User: How does a nanobody grip a surface where greasy side chains lie among charged ones, across a helix and a neighbouring strand? The target is biotin--[biotin carboxyl-carrier protein] ligase from Ferrimicrobium.

Target: MDSTTPWRIILLDETESTNRTMIDRFARISLERLVVVADHQVAGRGRRGRSFYDIPRSGLACSVLVHLPRQAAINLLPLAVANAAVLAVRALGASGIVLKWPNDLMVGGGKLGGILVDGSFDGTTYQGVLGLGLNLTATPTLVDGRTLSRLIDTLDGYTGEDFFLLRDTLLLNYLRELNDQILRLLEGRTESVLASYREFSSTLGRQVRILRPEGEVIGLAEDVDQEGCLVVKTVSGRIALHVGDVEHLGVVGDL

Starting nanobody: EVQLVESGGGQVETGGSLRLSCQASGSISRIDLMAWFRQRPGKEREFVATIIIEFDLTTYGSSVKGRFTISRDNAKSTVYLQMNSLKPEDTAVYYCYAFTRGRRSWGQGTQVTVSS

Computed backbone of the complex, before any changes:
């Protein structure tokens, strides 16, 4: 991905999901660096098929189309997106933004937003659709009743009247940071991406319970490895996990 | 380090037009986004329009969409707000805003008065 190639941004009033819109309408016919941004997602999807009900003009809902060569460290894409999102909100002056493995941005013990990466290989090229949802001036309704947070509560000098200013400033910061993170993956600088993720993590160093279809894992979250897996030390030894719903044991802000 | 000076305010009749200018000084290559806000008497500041400089991407507040247009002239380091079909409710002090390298800058404001 060439860092000098401009992003082409498509604004939508409403869609079911920006990732689905990208996949269905644009990904098959475009080689461009495309971004789909929606003012309202009516059926937004989280990781593992979970659903959101978005409030119009209350958050950033965007999807970015990328094309990466086979040798890129694609397993680290979700971490690269997460790093970019943290850096983007910090550039607005926000503090206390952390990452909860695997795909959640958190502040003040509540979920600020989430990440969803869809992708496929087409021969030797990976096509990724990188979804990001962040609560800015209001929070959506989540099916599971989790505590939610808003970015505006972490910032000085913004009101609810500033939604579009906040959204567009954040989008700009995010796209710049995302471009930098992806460039690191293209150049083989995977440890740089991992180091940033570890710095931002609120999960590492904590006792965790991780729920998966295969069953529950309890242990100490020690690291994130070169495959983007969470390394958990259990009573039976170390296990590397690709996915799961994480509960921080004895930590404020878990549901 | 970015200074913003608004101009072009004044008095205009309902249905008229006015063009505001915001001239930026300092390092223009570092300006990421520019915007217009307004403050009506006794009201909180209200978003009017933004432009992301790099993408030429514009966004408008619902009360002005279709009537106002934000634009830029990079050669003159200037952002404009073209205001058409003006109403008495558009009477306000209009402020220019810039975001650059994580910093927010505000102009001093220019008065727009729309008479019945």
């Amino acid at each position: 991905m060439d860092s000098t190639t401009p992003w082409r941004i498509i604004l939508l009033d409403e869609t079911e999901s920006t990732n689905r819109t990208m996949i269905d309408r644009f990904a098959r016919i475009s080689l461009e660096r495309l971004v789909v941004v929606a003012d309202h997602q009516v059926a937004g999807r989280g990781r593992r098929g979970r659903s959101f009900y978005d409030i119009p003009r209350s958050g950033l809902a965007c999807s970015v189309l990328v094309h990466l060569p086979r040798q890129a460290a694609i397993n680290l894409l979700p971490l690269a997106v997460a790093n970019a999102a943290v850096l983007a909100v910090r550039a607005l002056g926000a503090s206390g933004i952390v990452l909860k493995w695997p795909n959640d941005l958190m502040v003040g013990g509540g979920k600020l937003g989430g990440i969803l990466v869809d992708g496929s290989f087409d021969g030797t090229t990976y096509q990724g659709v990188l979804g990001l949802g962040l609560n800015l001036t209001a929070t959506p309704t989540l099916v599971d009743g989790r505590t939610l947070s808003r970015l505006i509560d972490t910032l000085d000098g913004y009101t609810g009247e500033d939604f579009f200013l906040l959204r567009d400033t954040l989008l700009l910061n995010y796209l710049r940071e995302l471009n930098d993170q992806i460039l690191r993956l293209l150049e083989g600088r995977t440890e740089s991406v991992l180091a940033s993720y570890r710095e931002f993590s609120s999960t590492l160093g904590r006792q965790v319970r991780i729920l998966r279809p295969e069953g529950e894992v309890i242990g100490l979250a020690e690291d994130v490895d070169q495959e983007g897996c969470l390394v958990v030390k259990t009573v039976s030894g170390r296990i590397a996990l690709h996915v799961g719903d994480v509960e921080h044991l004895g930590v404020v802000g878990d549901l | 380090e970015v200074q913003l000076v608004e101009s072009g305010g004044g008095q205009v009749e309902t249905g008229g037009s006015l063009r505001l200018s915001c001239q930026a000084s300092g390092s223009i290559s570092r300006i990421d986004l520019m915007a217009w806000f307004r403050q009506r008497p006794g009201k909180e500041r209200e978003f009017v329009a933004t432009i992301i400089i790099e993408f030429d991407l514009t966004t408008y507040g619902s009360s002005v969409k279709g009537r106002f247009t934000i634009s830029r002239d990079n050669a003159k380091s200037t952002v404009y707000l073209q205001m058409n079909s003006l109403k008495p409710e558009d009477t306000a002090v209009y402020y220019c805003y810039a975001f650059t390298r994580g910093r927010r800058s505000w102009g001093q404001g220019t008065q727009v008065t729309v008479s019945s």

Reply: It must cover hydrophobic patches while leaving polar groups with partners or water. Every structure and outcome here is computed, with no experimental confirmation. Numbering runs sequentially along each chain, not by an antibody scheme, and each round edits the best design so far and is compared with it.

User: Binder Leu33 in CDR1 rests on target Leu165, Asp168 and Thr169, and Phe99 in CDR3 on target Leu92 and Thr169. What is your verdict on L33M with F99I?

Reply: Unfavourable; predicted binding goes down. Methionine keeps the same partners, while isoleucine loses Leu92. Losing the ring may matter, but neither edit is tested alone.

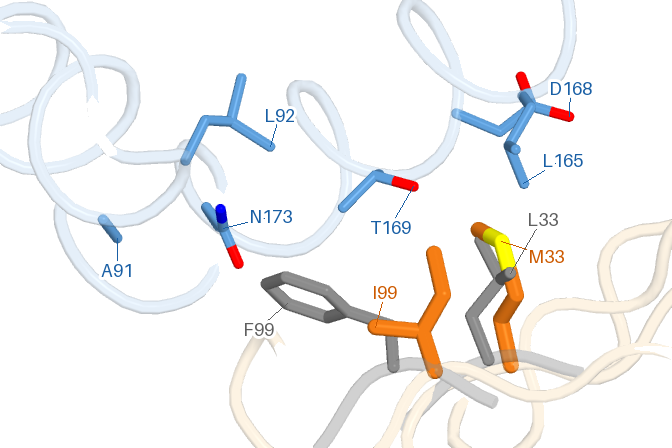
L33M and F99I near target Leu92, Leu165 and Thr169, with old side chains gray, new ones orange and target residues blue. Only one of the repeated predictions is pictured each time, with dashes for its possible hydrogen bonds; the text counts only contacts that most of the models share.

User: Thr50 in CDR2 only grazes target Leu165 and Asp168. Should T50A enhance or reduce affinity?

Reply: It is expected to reduce it sharply, and no reliable bound arrangement emerges. Such light contacts don't explain the loss, though threonine may support the loop's shape.

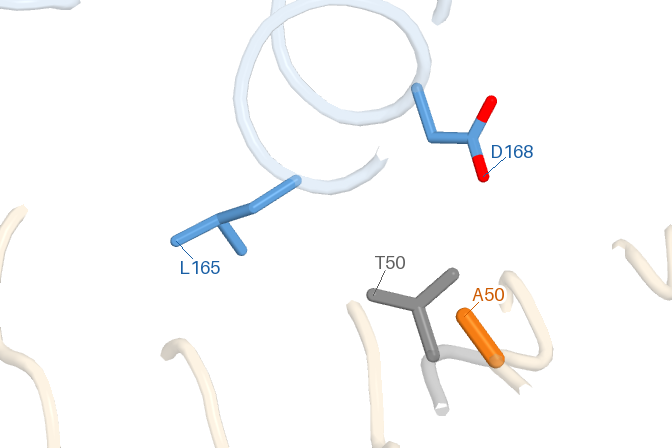
T50A beside target Leu165 and Asp168.

User: Binder Leu33 lies against the helix, and Gly102 in CDR3 brushes target Ala91. Does L33I with G102R disrupt association?

Reply: No, predicted association improves, and both edits carry forward. Isoleucine packs only against target Thr169, and arginine still just brushes Ala91. The contacts don't explain the gain or say which edit provides it.

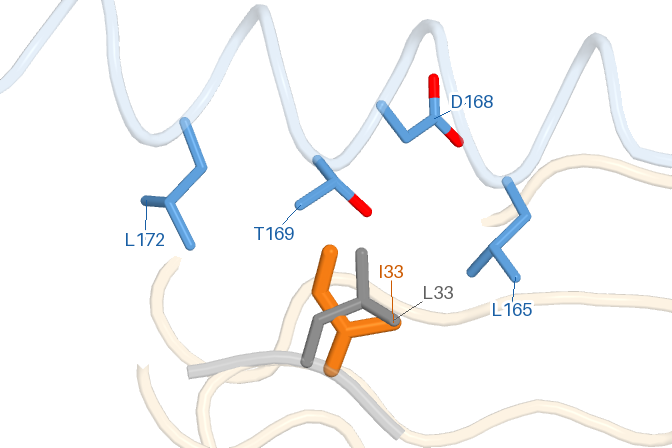
L33I among target Leu165, Asp168, Thr169 and Leu172.

User: In CDR2, Ile52 meets target Asp168 and Leu172, while Phe55 nestles among target Trp7, Ile9, Leu172 and Leu175. How does I52T with F55Y fare?

Reply: It is predicted to fare worse. Threonine loses Asp168, and tyrosine trades Leu175 for target Pro6. Among other shifts, binder Glu54 loses its salt bridge to target Arg176. Added polarity may suit this greasy patch poorly.

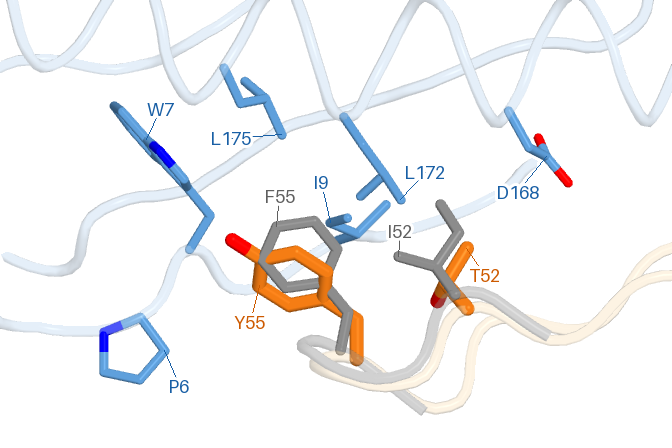
I52T and F55Y near target Pro6, Trp7, Leu172 and Leu175.

User: Binder Ile52 sits on target Asp168 and Leu172, and Leu57 in CDR2 on target Ile9. Does I52R with L57V outperform the best design so far?

Reply: No, it is predicted to underperform badly, with no dependable placement on the target. Arginine may crowd the helix, or valine may fall short of the strand.

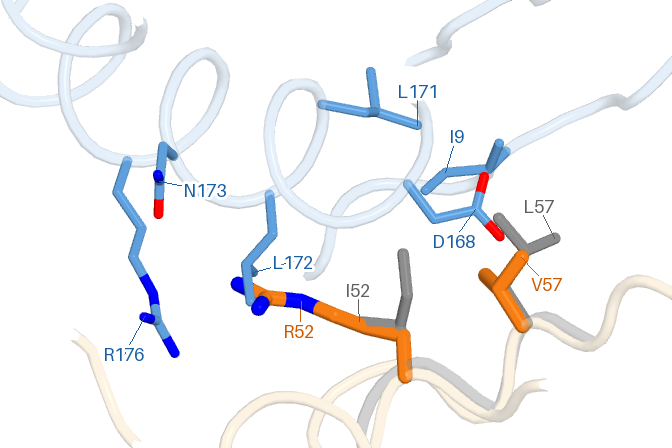
I52R and L57V, laid onto the earlier design's pose, near target Ile9, Asp168 and Leu172.

User: Might L57F, enlarging that leucine beside target Ile9, bind more poorly?

Reply: No, it is expected to bind better, and the edit is kept. The ring reaches target Ile9, Leu11 and Asp168, probably filling space between strand and helix.

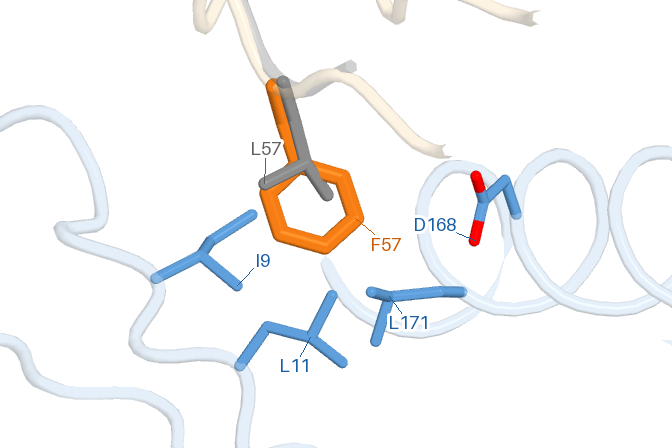
L57F beside target Ile9, Leu11 and Asp168.

User: Binder Phe57 now spans strand and helix. What verdict does F57W get?

Reply: Unfavourable; modelled binding falls. Tryptophan keeps those contacts and adds target Leu171, but binder Lys65 loses its salt bridge to target Asp13. The larger ring may nudge the nanobody out of position.

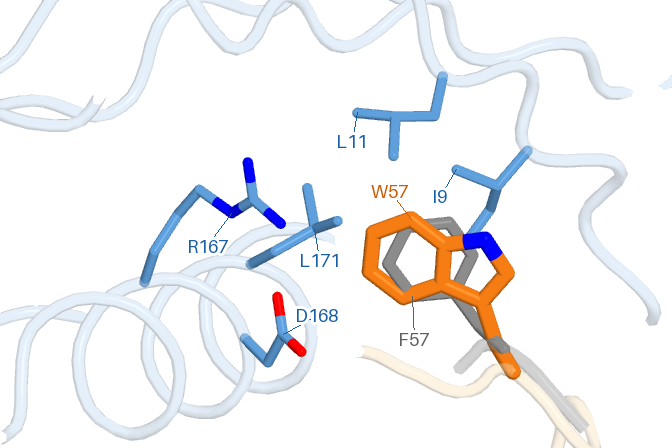
F57W near target Ile9, Leu11, Asp168 and Leu171.

User: Binder Ile52 covers target Asp168 and Leu172, whereas Thr58 in CDR2 has no consistent partner. Is I52N with T58S enhancing or reducing?

Reply: It is expected to reduce affinity greatly. Asparagine hardly reaches either residue, and serine also lacks a partner. Lost hydrophobic packing is the likelier cause, though the edits come together.

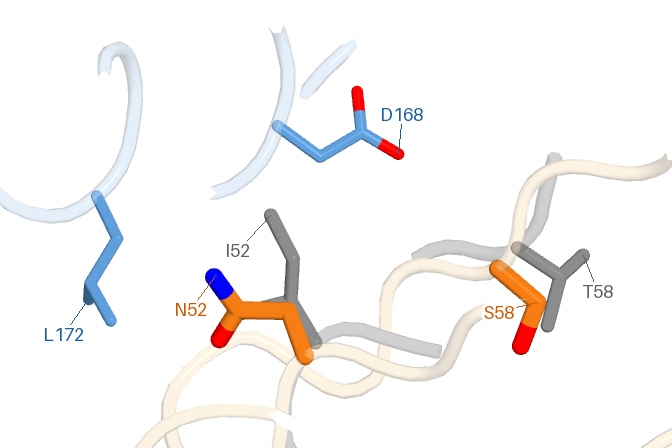
I52N and T58S with target Asp168 and Leu172.

User: Arg104 in CDR3 hydrogen-bonds to the backbone of target Asp156 and Gly157 and leans on target Tyr158. Does R104K disrupt association?

Reply: No, predicted association is about unchanged, and arginine stays. Lysine only skims Gly157 and Tyr158, suggesting that those hydrogen bonds contribute little.

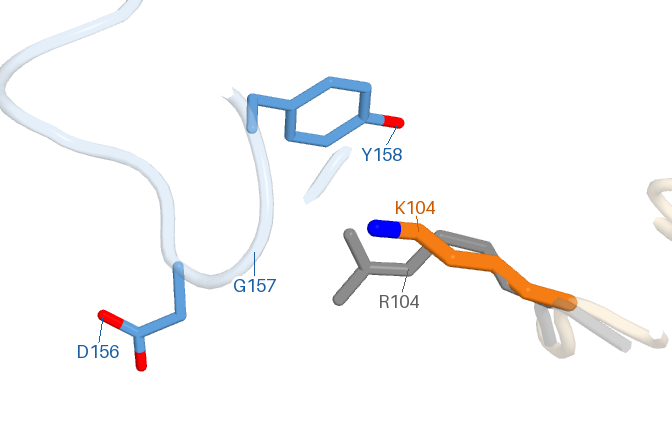
R104K beside target Asp156, Gly157 and Tyr158.

User: Binder Phe57 touches target Ile9, Leu11 and Asp168. How does F57T fare?

Reply: Worse, by prediction. Threonine retains Ile9 and Leu11 but loses Asp168, apparently being too short to span the gap.

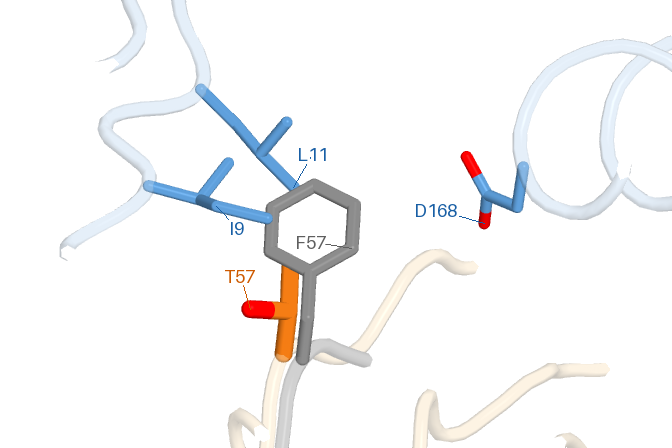
F57T near target Ile9, Leu11 and Asp168.

User: Binder Ile33 now rests on target Thr169 and Leu172. Does I33Y beat the best design so far?

Reply: No, its predicted binding is far poorer, and no convincing complex forms. There is probably too little room against the helix for a ring.

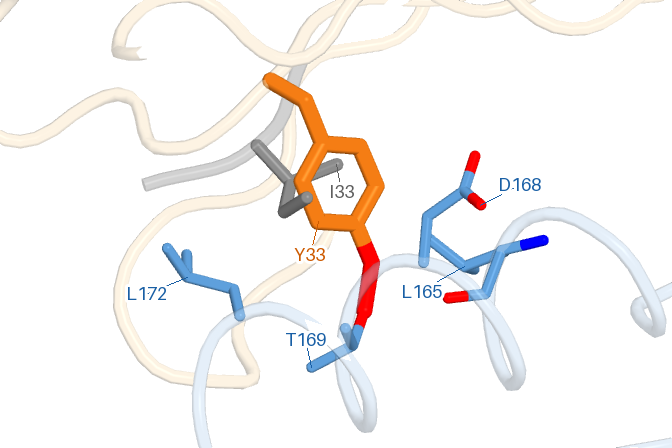
I33Y among target Leu165, Asp168, Thr169 and Leu172.

User: Might F57I, replacing the ring between target Ile9, Leu11 and Asp168, weaken binding?

Reply: Yes, poorer binding is expected. Isoleucine holds only Ile9, while binder Glu54 and Thr59 lose their polar links to target Arg176 and Asp168, respectively. Hydrophobicity alone seems insufficient here.

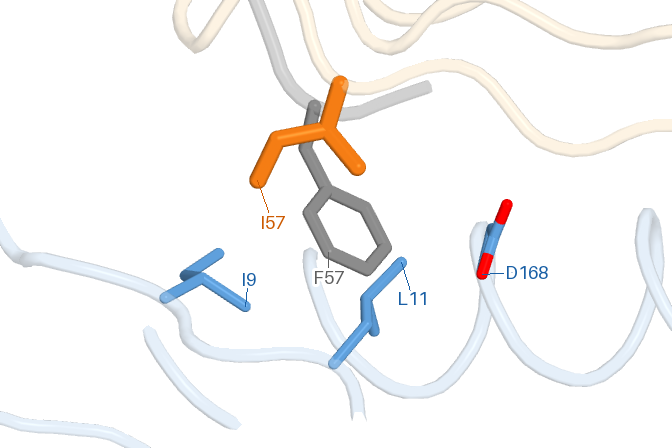
F57I beside target Ile9, Leu11 and Asp168.

User: Binder Phe99 lies on target Thr169. What is the verdict on F99Y?

Reply: Favourable; computed binding goes up, and the edit is kept. The ring stays on Thr169, while the added hydroxyl hydrogen-bonds to target Asn173, the likely source of the gain.

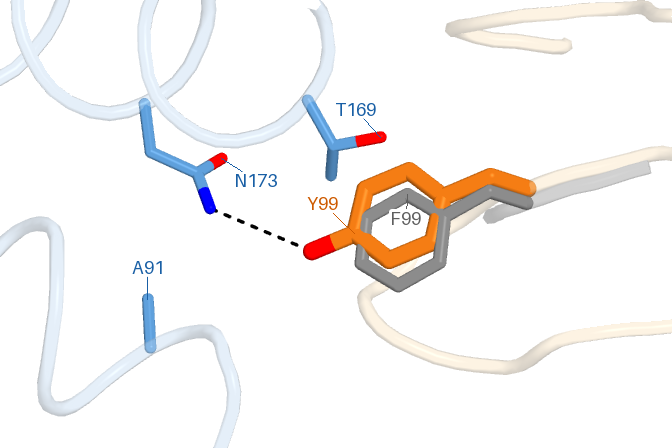
F99Y near target Ala91, Thr169 and Asn173.

User: Binder Phe57 contacts target Asp168 as well as Ile9 and Leu11. Should F57Q raise or lower affinity?

Reply: It is expected to lower it. Glutamine keeps only Ile9, and a flexible polar chain probably cannot replace the ring's broad face.

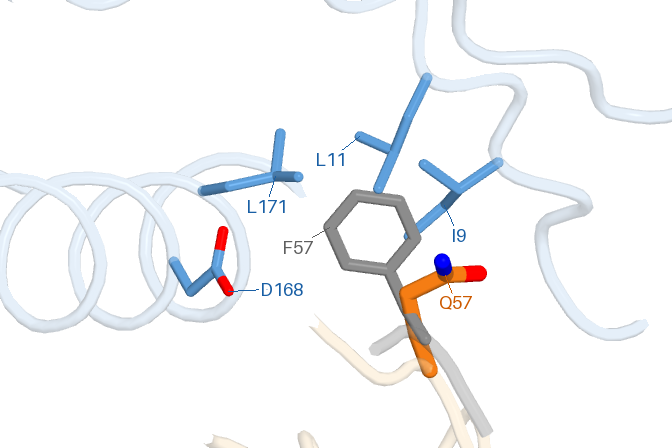
F57Q near target Ile9, Leu11 and Asp168.

User: Binder Ile33 meets target Thr169 and Leu172, and binder Phe57 bridges strand and helix. Does I33F with F57L disrupt association?

Reply: Yes, severe disruption is predicted, with no trustworthy docking. This echoes I33Y, suggesting crowding, although the return to leucine at binder position 57 probably costs something too.

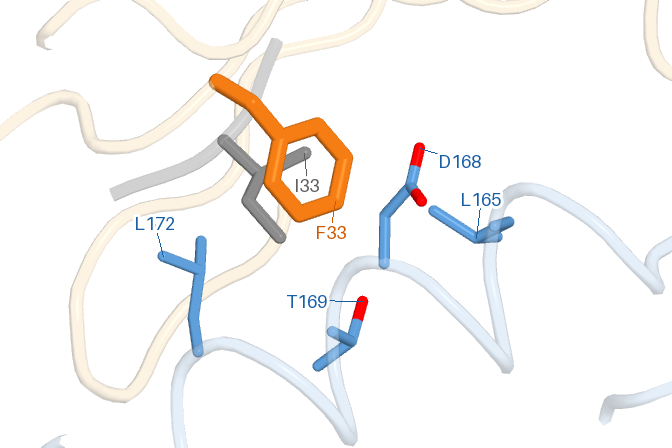
I33F beside target Leu165, Asp168, Thr169 and Leu172.

User: Thr59 in CDR2 touches target Phe164 and hydrogen-bonds to target Asp168. How does T59R compare?

Reply: It is predicted to fare worse. On the target, arginine keeps Phe164, reaches Leu11 and forms a salt bridge with Asp39, but gives up the Asp168 bond and approaches positively charged Arg167. Binder Lys65 also loses target Asp13. These costs plausibly outweigh the gains.

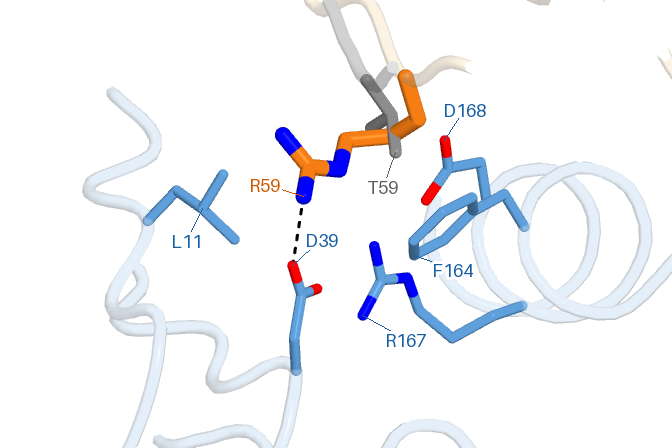
T59R among target Leu11, Asp39, Phe164, Arg167 and Asp168.

User: Which design is best overall, and what does this target want?

Reply: The best carries L33I, L57F, F99Y and G102R. It is predicted to bind far better than the start, with a confidently modelled interface.

Final nanobody: EVQLVESGGGQVETGGSLRLSCQASGSISRIDIMAWFRQRPGKEREFVATIIIEFDFTTYGSSVKGRFTISRDNAKSTVYLQMNSLKPEDTAVYYCYAYTRRRRSWGQGTQVTVSS

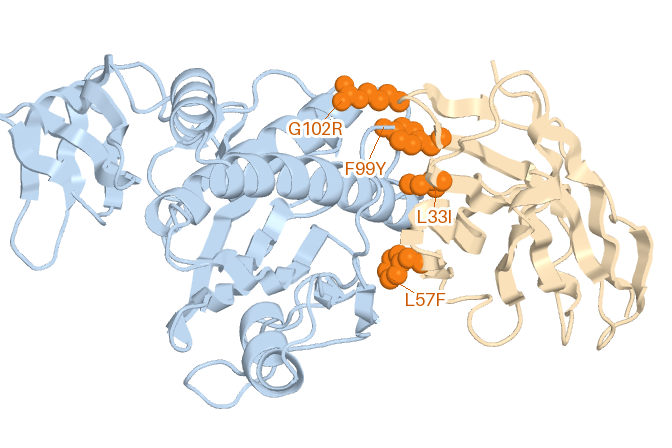
The final complex, with the target pale blue, the binder pale orange and side chains that differ from the start as orange spheres.

The predictions favour a closely fitted hydrophobic core. On the binder, that means Ile52 against the helix, Phe55 in the patch around target Trp7, and Phe57 joining strand to helix. Binder position 33 appears to need a compact side chain such as isoleucine, though its benefit is not separated from that of G102R.

Around that core, they favour binder Thr50 and Thr59 beside target Asp168, and binder Tyr99 bonded to target Asn173. The modelled interface also has salt bridges from binder Asp32 and Glu54 to target Arg176, binder Arg45 to target Asp162, and binder Lys65 to target Asp13. Binder position 104 accepts arginine or lysine.

On the binder, the predictions advise against rings at 33, alanine at 50, arginine at 59, and larger, smaller or polar replacements for Phe57. Polar residues at 52 also look unfavourable, though that evidence comes only from paired edits.